Mutations in a minibinder against an archaeal HTH protein

The target was the HTH hxlR-type domain-containing protein from Candidatus Bathyarchaeota.

Target sequence: MTVKKIFENQIFLILDFIYLNGPVRHRDIAQQTSSRGTLSLSLNSLLKEGLITRQVNTETKPIQTYYQITDKGKNLAEKLREIRKILGS

Starting binder sequence: SEEFDLEELLNLFAKVFEVFLTGGSDEEVEIKFLEILEELRRARERLRESSKESGDPKEIYYERILDRLLDKLEEILQIFLEDAREENN

A model of the two together, with the target as the first chain:
């Protein structure tokens, strides 16, 4: 129970979602989170660490923002999944 | 209480990841990572000593879990150390 809750942290859930489903739009990620108020902070943290990239298409109306995992982000997501397996899920 | 010891250490690990992802300094994050790894290594050694004396299957199980977790946490640390080294080079 409790250790799995550590890996249910919003930042890790967003990373894993982008790992599995990327490229994804901001709205797709918003549907996966219970806290929209912190979503931008979590995405900015992932961007700052080079775990994901953001592409903005300003030629469309409305403007479309997509997120994709990086090689560093993929490596981290895979290690986190391995830790979850060790802990029994 | 032994089940909470592992959970509490993994909670500390998750909090350091949150600090790391939310913009702590690279040096501060590295120090906290190393502190957590050392705490986990001490917990493993304490469980190893206790399990040798008790033969408790639960303690042996947690020792094995800590061994596997330490291996993965060191791999995760290397991901971030390699990134920091590339920025400096």
């Amino acid at each position: 129970m409790t250790v799995k809750k550590i890996f249910e942290n919003q930042i890790f859930l967003i990373l894993d979602f982008i790992y599995l489903n990327g490229p994804v739009r901001h709205r797709d990620i918003a549907q996966q989170t219970s806290s929209r108020g912190t979503l931008s902070l979590s995405l900015n943290s992932l961007l700052k660490e080079g775990l994901i990239t953001r592409q903005v298409n300003t030629e469309t109306k409305p403007i479309q923002t997509y997120y994709q995992i990086t090689d560093k982000g993929k490596n981290l997501a895979e290690k986190l999944r391995e830790i979850r397996k060790i802990l029994g899920s | 209480s032994e089940e909470f010891d592992l959970e509490e250490l993994l909670n500390l690990f998750a909090k350091v990841f949150e600090v790391f992802l939310t913009g702590g300094s690279d040096e501060e994050v590295e120090i906290k990572f190393l502190e957590i790894l050392e705490e986990l290594r001490r917990a493993r050694e304490r469980l190893r000593e206790s399990s040798k004396e008790s033969g408790d299957p639960k303690e042996i199980y947690y020792e094995r879990i800590l061994d596997r977790l330490l291996d993965k946490l060191e791999e995760i640390l290397q991901i971030f150390l390699e990134d920091a080294r590339e920025e400096n080079n």

Every structure and every effect on binding described here was predicted by computer, and none was measured.

The first mutant combined F20I and R85K. Binder F20, in helix 1, only grazed target E49, and R85, in helix 3, had no lasting contact with the target. The mutant came out about level with the starting design in the prediction, so the latter remained the baseline. I20 also grazed E49 and K85 found no partner, which probably explained the lack of change.

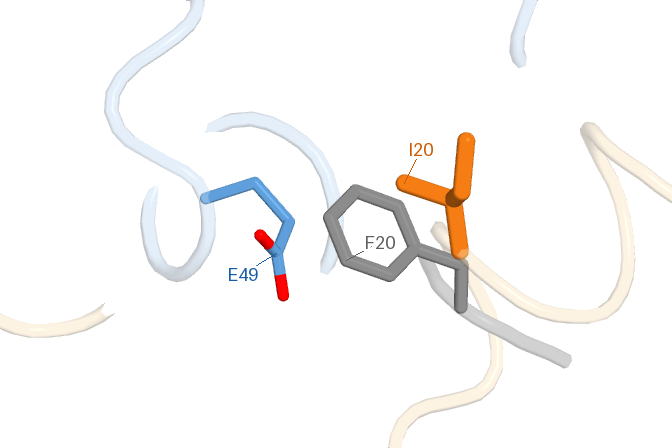
F20I beside target E49, with the old side chain in gray, the new one in orange and target residues in blue. Throughout, dashed lines are the polar contacts of just the one model drawn; the description keeps to bonds found in a majority of the models.

R68M and I79V both altered helix 3, where R68 lay against target I86 and I79 against target K72, N75 and K79. In the prediction the pair came out far behind and was dropped. No reliable bound arrangement emerged. Shortening the isoleucine may have loosened the packing, but its effect could not be separated from the loss of the arginine.

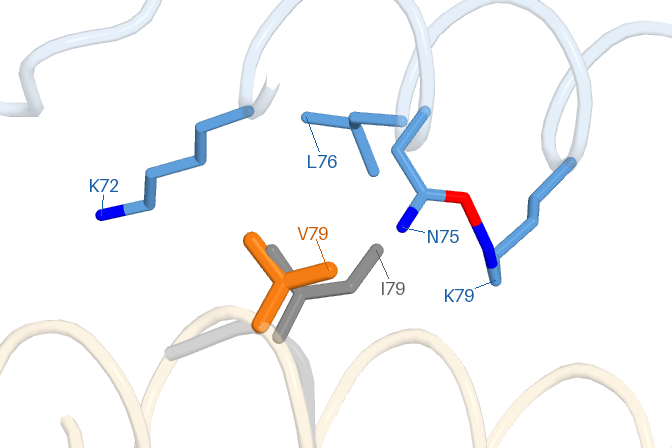
I79V with target K72, N75, L76 and K79.

Next came L69F and E75Y, in the same helix. L69 sat among target I83, I86 and L87, while E75 formed a salt bridge with target K79. This mutant fell far behind the baseline in the prediction and could not be placed on the target with confidence. Crowding by the phenylalanine ring and removal of the charge pair were both plausible causes.

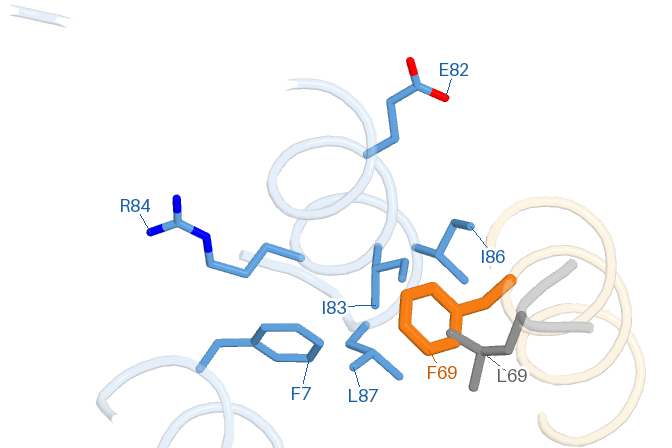
L69F laid onto the earlier design's pose, with target F7, I83, I86 and L87.

A14L and F17L changed helix 1, where A14 touched target I6 and F17 rested on target F12 and L76. The mutant came out ahead in the prediction and became the baseline. L14 reached target F7 as well as I6, whereas L17 kept only F12, and binder L21 lost its contact with F12. Leucine may have filled hydrophobic space that alanine left empty, with the smaller residue at 17 making room, although neither mutation was tested alone.

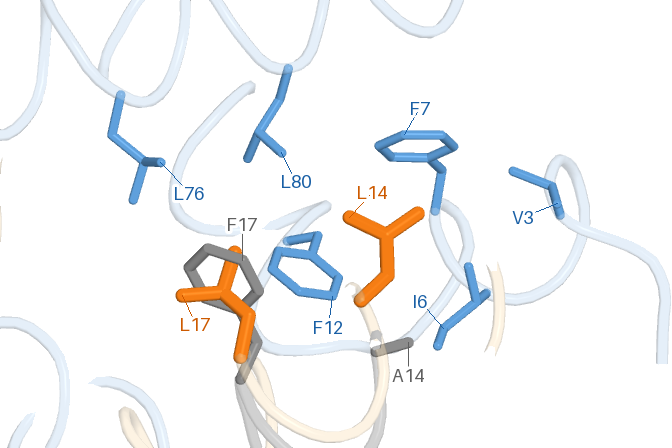
A14L and F17L with target I6, F7, F12 and L76.

On this background, L69F was paired with F80Y. In helix 3, L69 now contacted target I83, and F80 lay against target K72. The prediction put the mutant far behind, with no dependable model of the complex. The recurrence of L69F suggested that a rigid ring fitted poorly beside I83, though the new tyrosine hydroxyl could also have contributed.

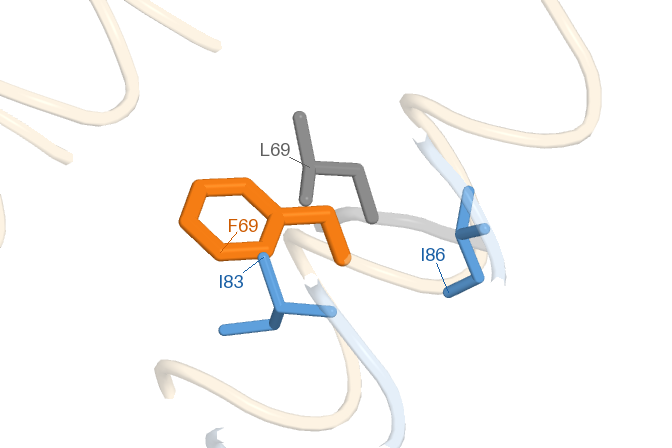
L69F superimposed on the earlier design's pose, with target I83 and I86.

L14F and I79Y introduced a ring into each contacting helix. L14 had touched target I6 and F7, and I79 had touched target K72, N75, L76 and K79. This combination came out far behind in the prediction, and its position on the target was uncertain. Either ring may have been too bulky for a site that accommodated a branched aliphatic side chain.

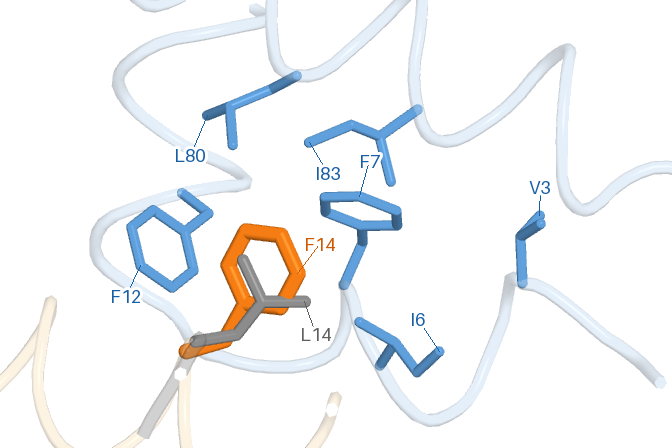
L14F with target I6, F7, F12 and L80.

Another mutant joined G24S, at a loop residue without persistent target contact, to I76Y, at a helix 3 residue resting on target L76 and K79. It finished far behind the baseline in the prediction and gave no trustworthy complex. Tyrosine may have overfilled the site, or losing the flexible glycine may have strained the loop.

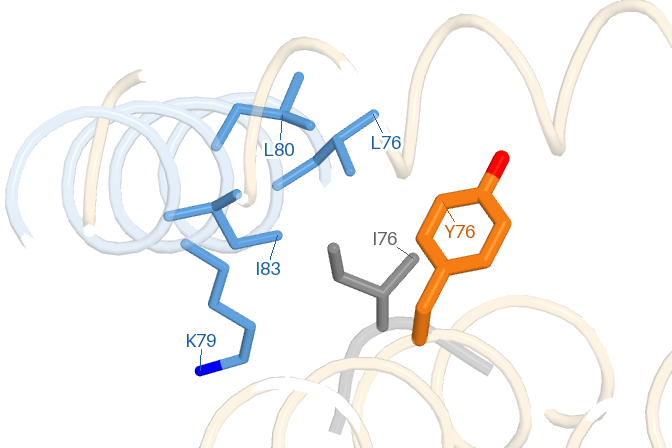
I76Y laid onto the earlier design's pose, with target L76, K79, L80 and I83.

L73F and F80Y followed in helix 3, where L73 only brushed target I83 and F80 leaned on target K72. The mutant came out far behind in the prediction. F73 did settle against I83 and Y80 stayed on K72, but in helix 1, L10 lost target V3, and F20 and L21 lost target E49. Added bulk on one helix may therefore have eased the other away from the target.

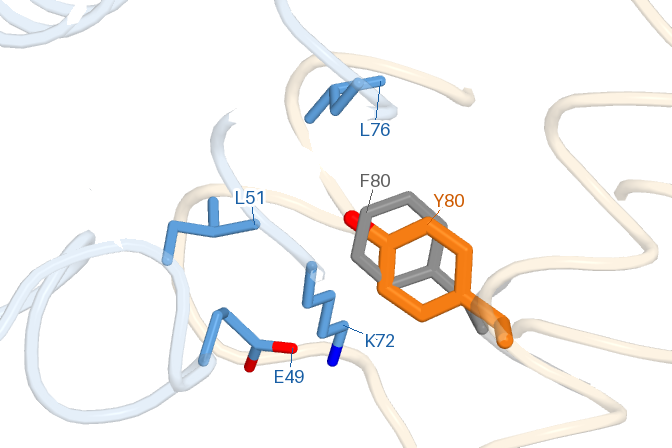
F80Y with target E49, L51, K72 and L76.

L21V was then combined with I79Y. L21, in helix 1, contacted target I11 and E49, while I79 lay among target K72, N75, L76 and K79. In the prediction this pair also landed far behind, without a credible binding geometry. Valine may have been too short to reach the leucine's partners, and tyrosine too large for position 79.

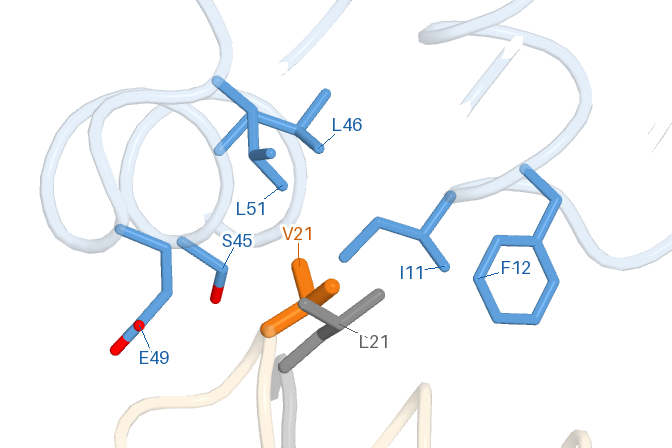
L21V with target I11, F12, E49 and L51.

L14Y and F80Y replaced the leucine touching target I6 and F7 and the phenylalanine touching target K72. The mutant came out far behind in the prediction, leaving the baseline unchanged. Its contacts could not be assigned reliably. A large ring with a polar tip may have suited the hydrophobic site around position 14 poorly, but F80Y was also suspect.

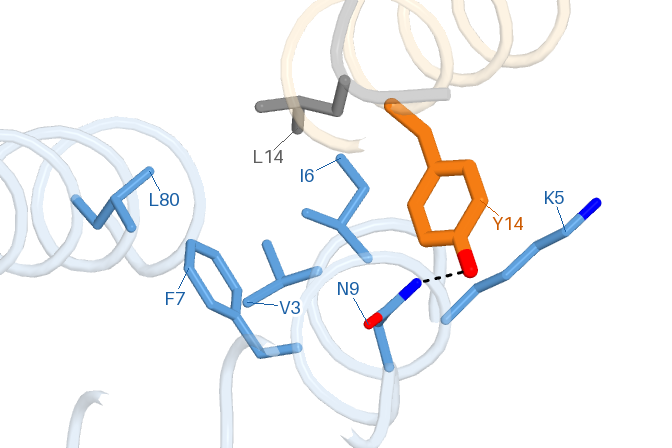
L14Y with target V3, I6, F7 and N9.

I65K and K72V exchanged hydrophobic and charged character along helix 3. I65 had touched target I86, and the binder's own K72 had touched target E82 and I83. The prediction placed this mutant ahead, and both mutations joined the baseline. K65 contacted target I86 and L87, and V72 contacted target K79, E82 and I83. Valine may have packed more snugly while removing a positive charge near target K79, and the long hydrocarbon stem of lysine could have stood in for isoleucine at 65. Their separate contributions remained unknown.

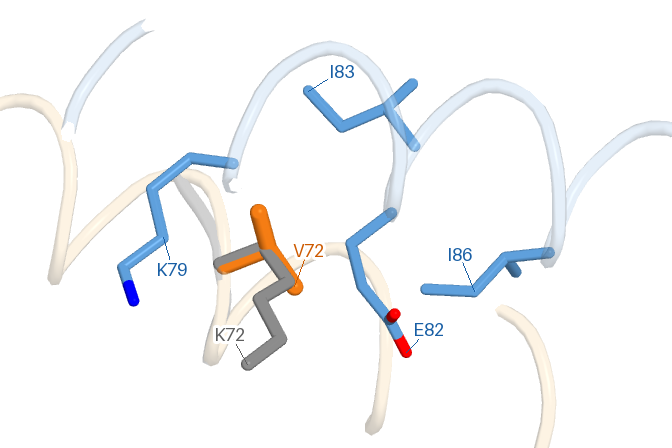
Binder mutation K72V with target K79, E82, I83 and I86.

K52P, in helix 2, and E87R, in helix 3, changed residues that made no regular contact with the target. The mutant came out roughly even with the baseline in the prediction and was not kept. R87 lay near the like-charged target K72, and the binder shifted. Its F13 gained target I6, F7 and I83, while its L10 lost target L87 and its N11 lost hydrogen bonds to the backbone of target M1 and V3. These gains and losses may have cancelled.

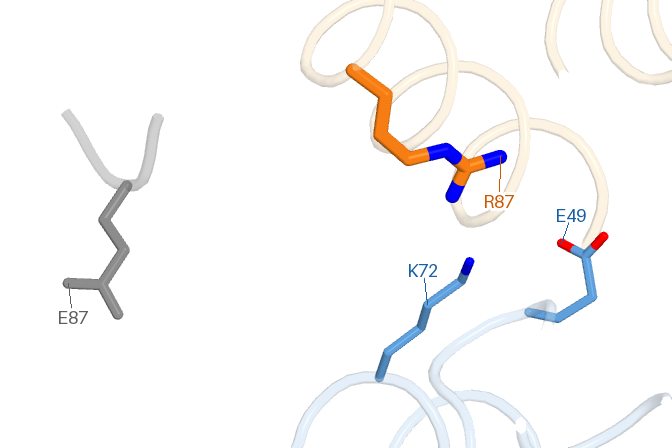
E87R with target E49 and K72, the old binder laid onto the new pose.

E75Y and I79Q replaced the glutamate salt-bridged to target K79 and the isoleucine lying on target K72, N75 and L76. Together they came out far behind in the prediction. Y75 still rested on target K79 but could not pair with its charge, and Q79 only skimmed target K72 and N75. Both lost attraction and looser hydrophobic packing may have mattered.

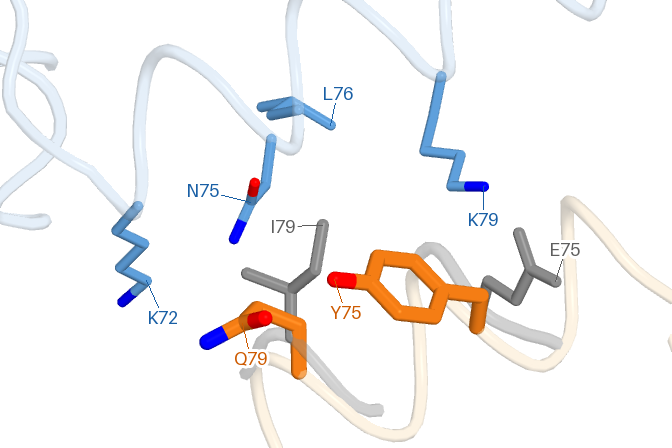
I79Q and E75Y with target K72, N75, L76 and K79.

R68F and L69F placed rings side by side where R68 had met target I86 and L69 had met target I83, I86 and L87. The prediction left this mutant far behind and its placement unresolved. Every mutant carrying L69F had behaved this way, which pointed to crowding at position 69 without isolating it as the cause.

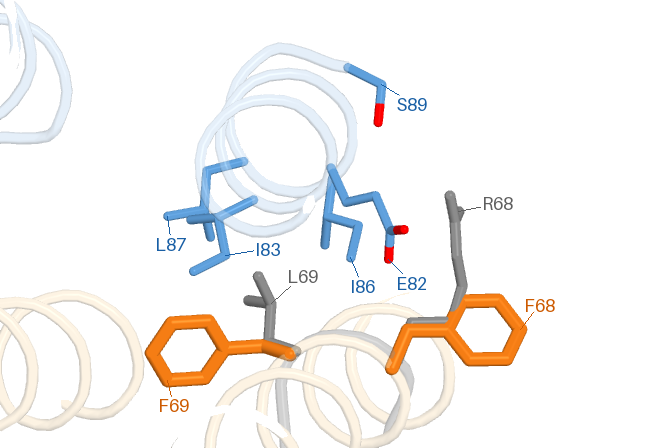
L69F and R68F with target E82, I83, I86 and L87.

L47A, in helix 2, and A84L, in helix 3, involved no residue in sustained contact with the target. The mutant came out ahead in the prediction and was adopted as the baseline. Neither new side chain engaged the target, yet binder L21, Y61 and L73 gained contacts with target L51, S89 and I83, respectively, while binder N11 lost its hydrogen bond to the backbone of target V3. The effect was presumably indirect, perhaps through repacking of the binder's helices.

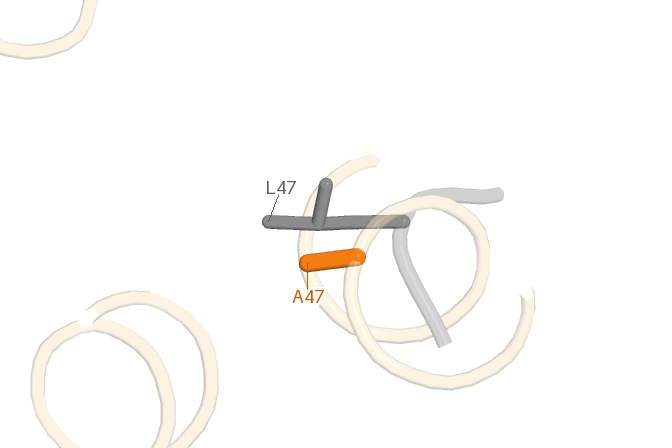
L47A, with no target residue near enough to be drawn.

F13L and L21A were then made in helix 1. F13 had no stable partner on the target, whereas L21 nestled among target I11, F12, E49 and L51. This mutant fell far behind in the prediction. A21 merely grazed target S45. Although L13 reached target I6 and some contacts appeared elsewhere, binder L10, N11 and L14 lost target L87, I6 and F7, respectively. Emptying the leucine's site was a likely cost, though F13L may have shared the blame.

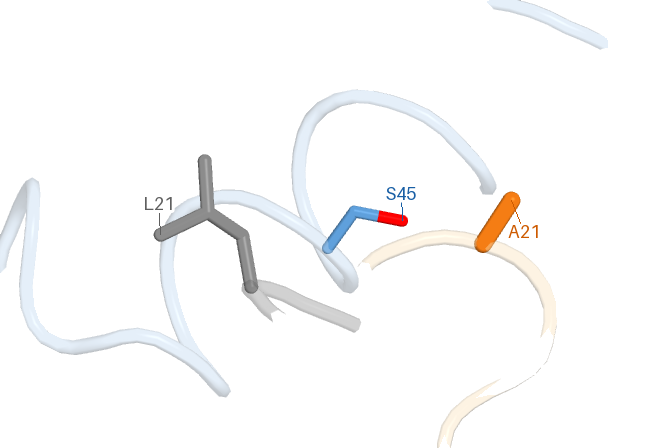
L21A with target S45, the old binder laid onto the new pose.

F13L was also paired with E87R, again at positions lacking consistent target contact. The result came out far behind the baseline in the prediction. L13 found no partner and R87 approached the positive target K72. Binder L69 gained target L87, but N11, L14 and E18 lost their packing against target I6, F7 and N9, respectively. Since both F13L mutants lost the same N11 and L14 contacts, the phenylalanine may have helped to position helix 1.

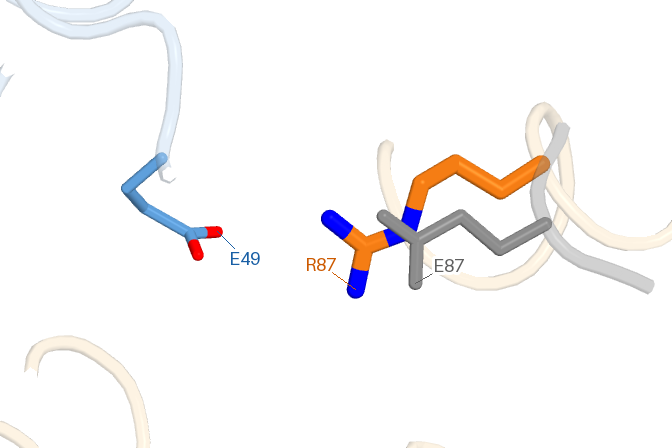
E87R with target E49, the old binder superimposed on the new pose.

F20I was tried again, with R46K. F20 by now rested against target E49, while R46, in helix 2, had no lasting target contact. The mutant came out behind in the prediction and was discarded. I20 only brushed E49, K46 made no steady contact, and binder F80 lost target L51. The ring may have mattered more once it packed against the target, which would fit the level result of the first mutant.

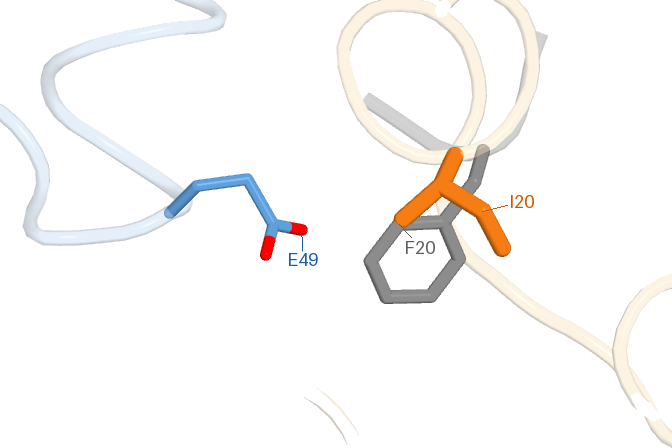
F20I with target E49.

The best design thus carried A14L, F17L, L47A, I65K, K72V and A84L. It came out far ahead of the starting design in the prediction, and its interface was modelled with confidence.

Final binder sequence: SEEFDLEELLNLFLKVLEVFLTGGSDEEVEIKFLEILEELRRARERARESSKESGDPKEIYYERKLDRLLDVLEEILQIFLEDLREENN

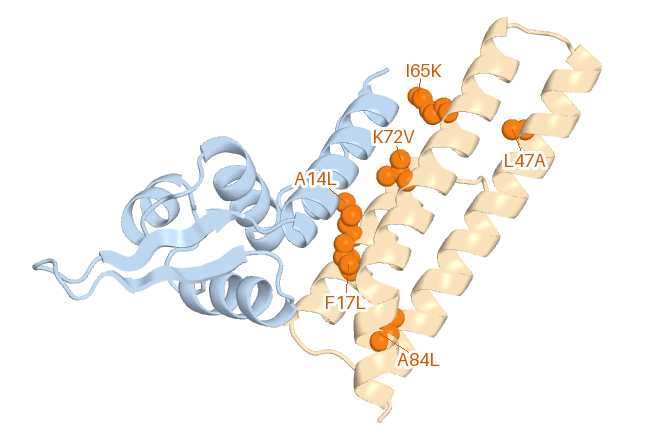
The final complex, with the target in pale blue, the binder in pale orange and the mutated side chains as orange spheres.

Overall, the predictions favored a largely aliphatic binding face spread over two helices. In helix 1, leucines at 14, 17 and 21 covered target F7, I11, F12 and L51, with F20 against target E49. In helix 3, L69, V72, L73, I76 and I79 followed the target helix from K72 to I86, flanked by binder K65 and F80. Polar contacts bordered this face. Binder E18 and Y61 formed hydrogen bonds with target N9 and S89, and binder R68, E75 and D83 formed salt bridges with target E82, K79 and K72, respectively.

Because mutations came in pairs, preferences at single positions remained inferences. The predictions disfavored mutants with aromatic residues at binder positions 14, 69, 73, 76 or 79, tyrosine at 75 or 80, a shortened side chain at 21, valine or glutamine at 79, or leucine in place of F13. They favored medium-sized branched side chains on the target's hydrophobic surface, acidic partners for its lysines, and a supporting fold that kept both binder helices in contact at once.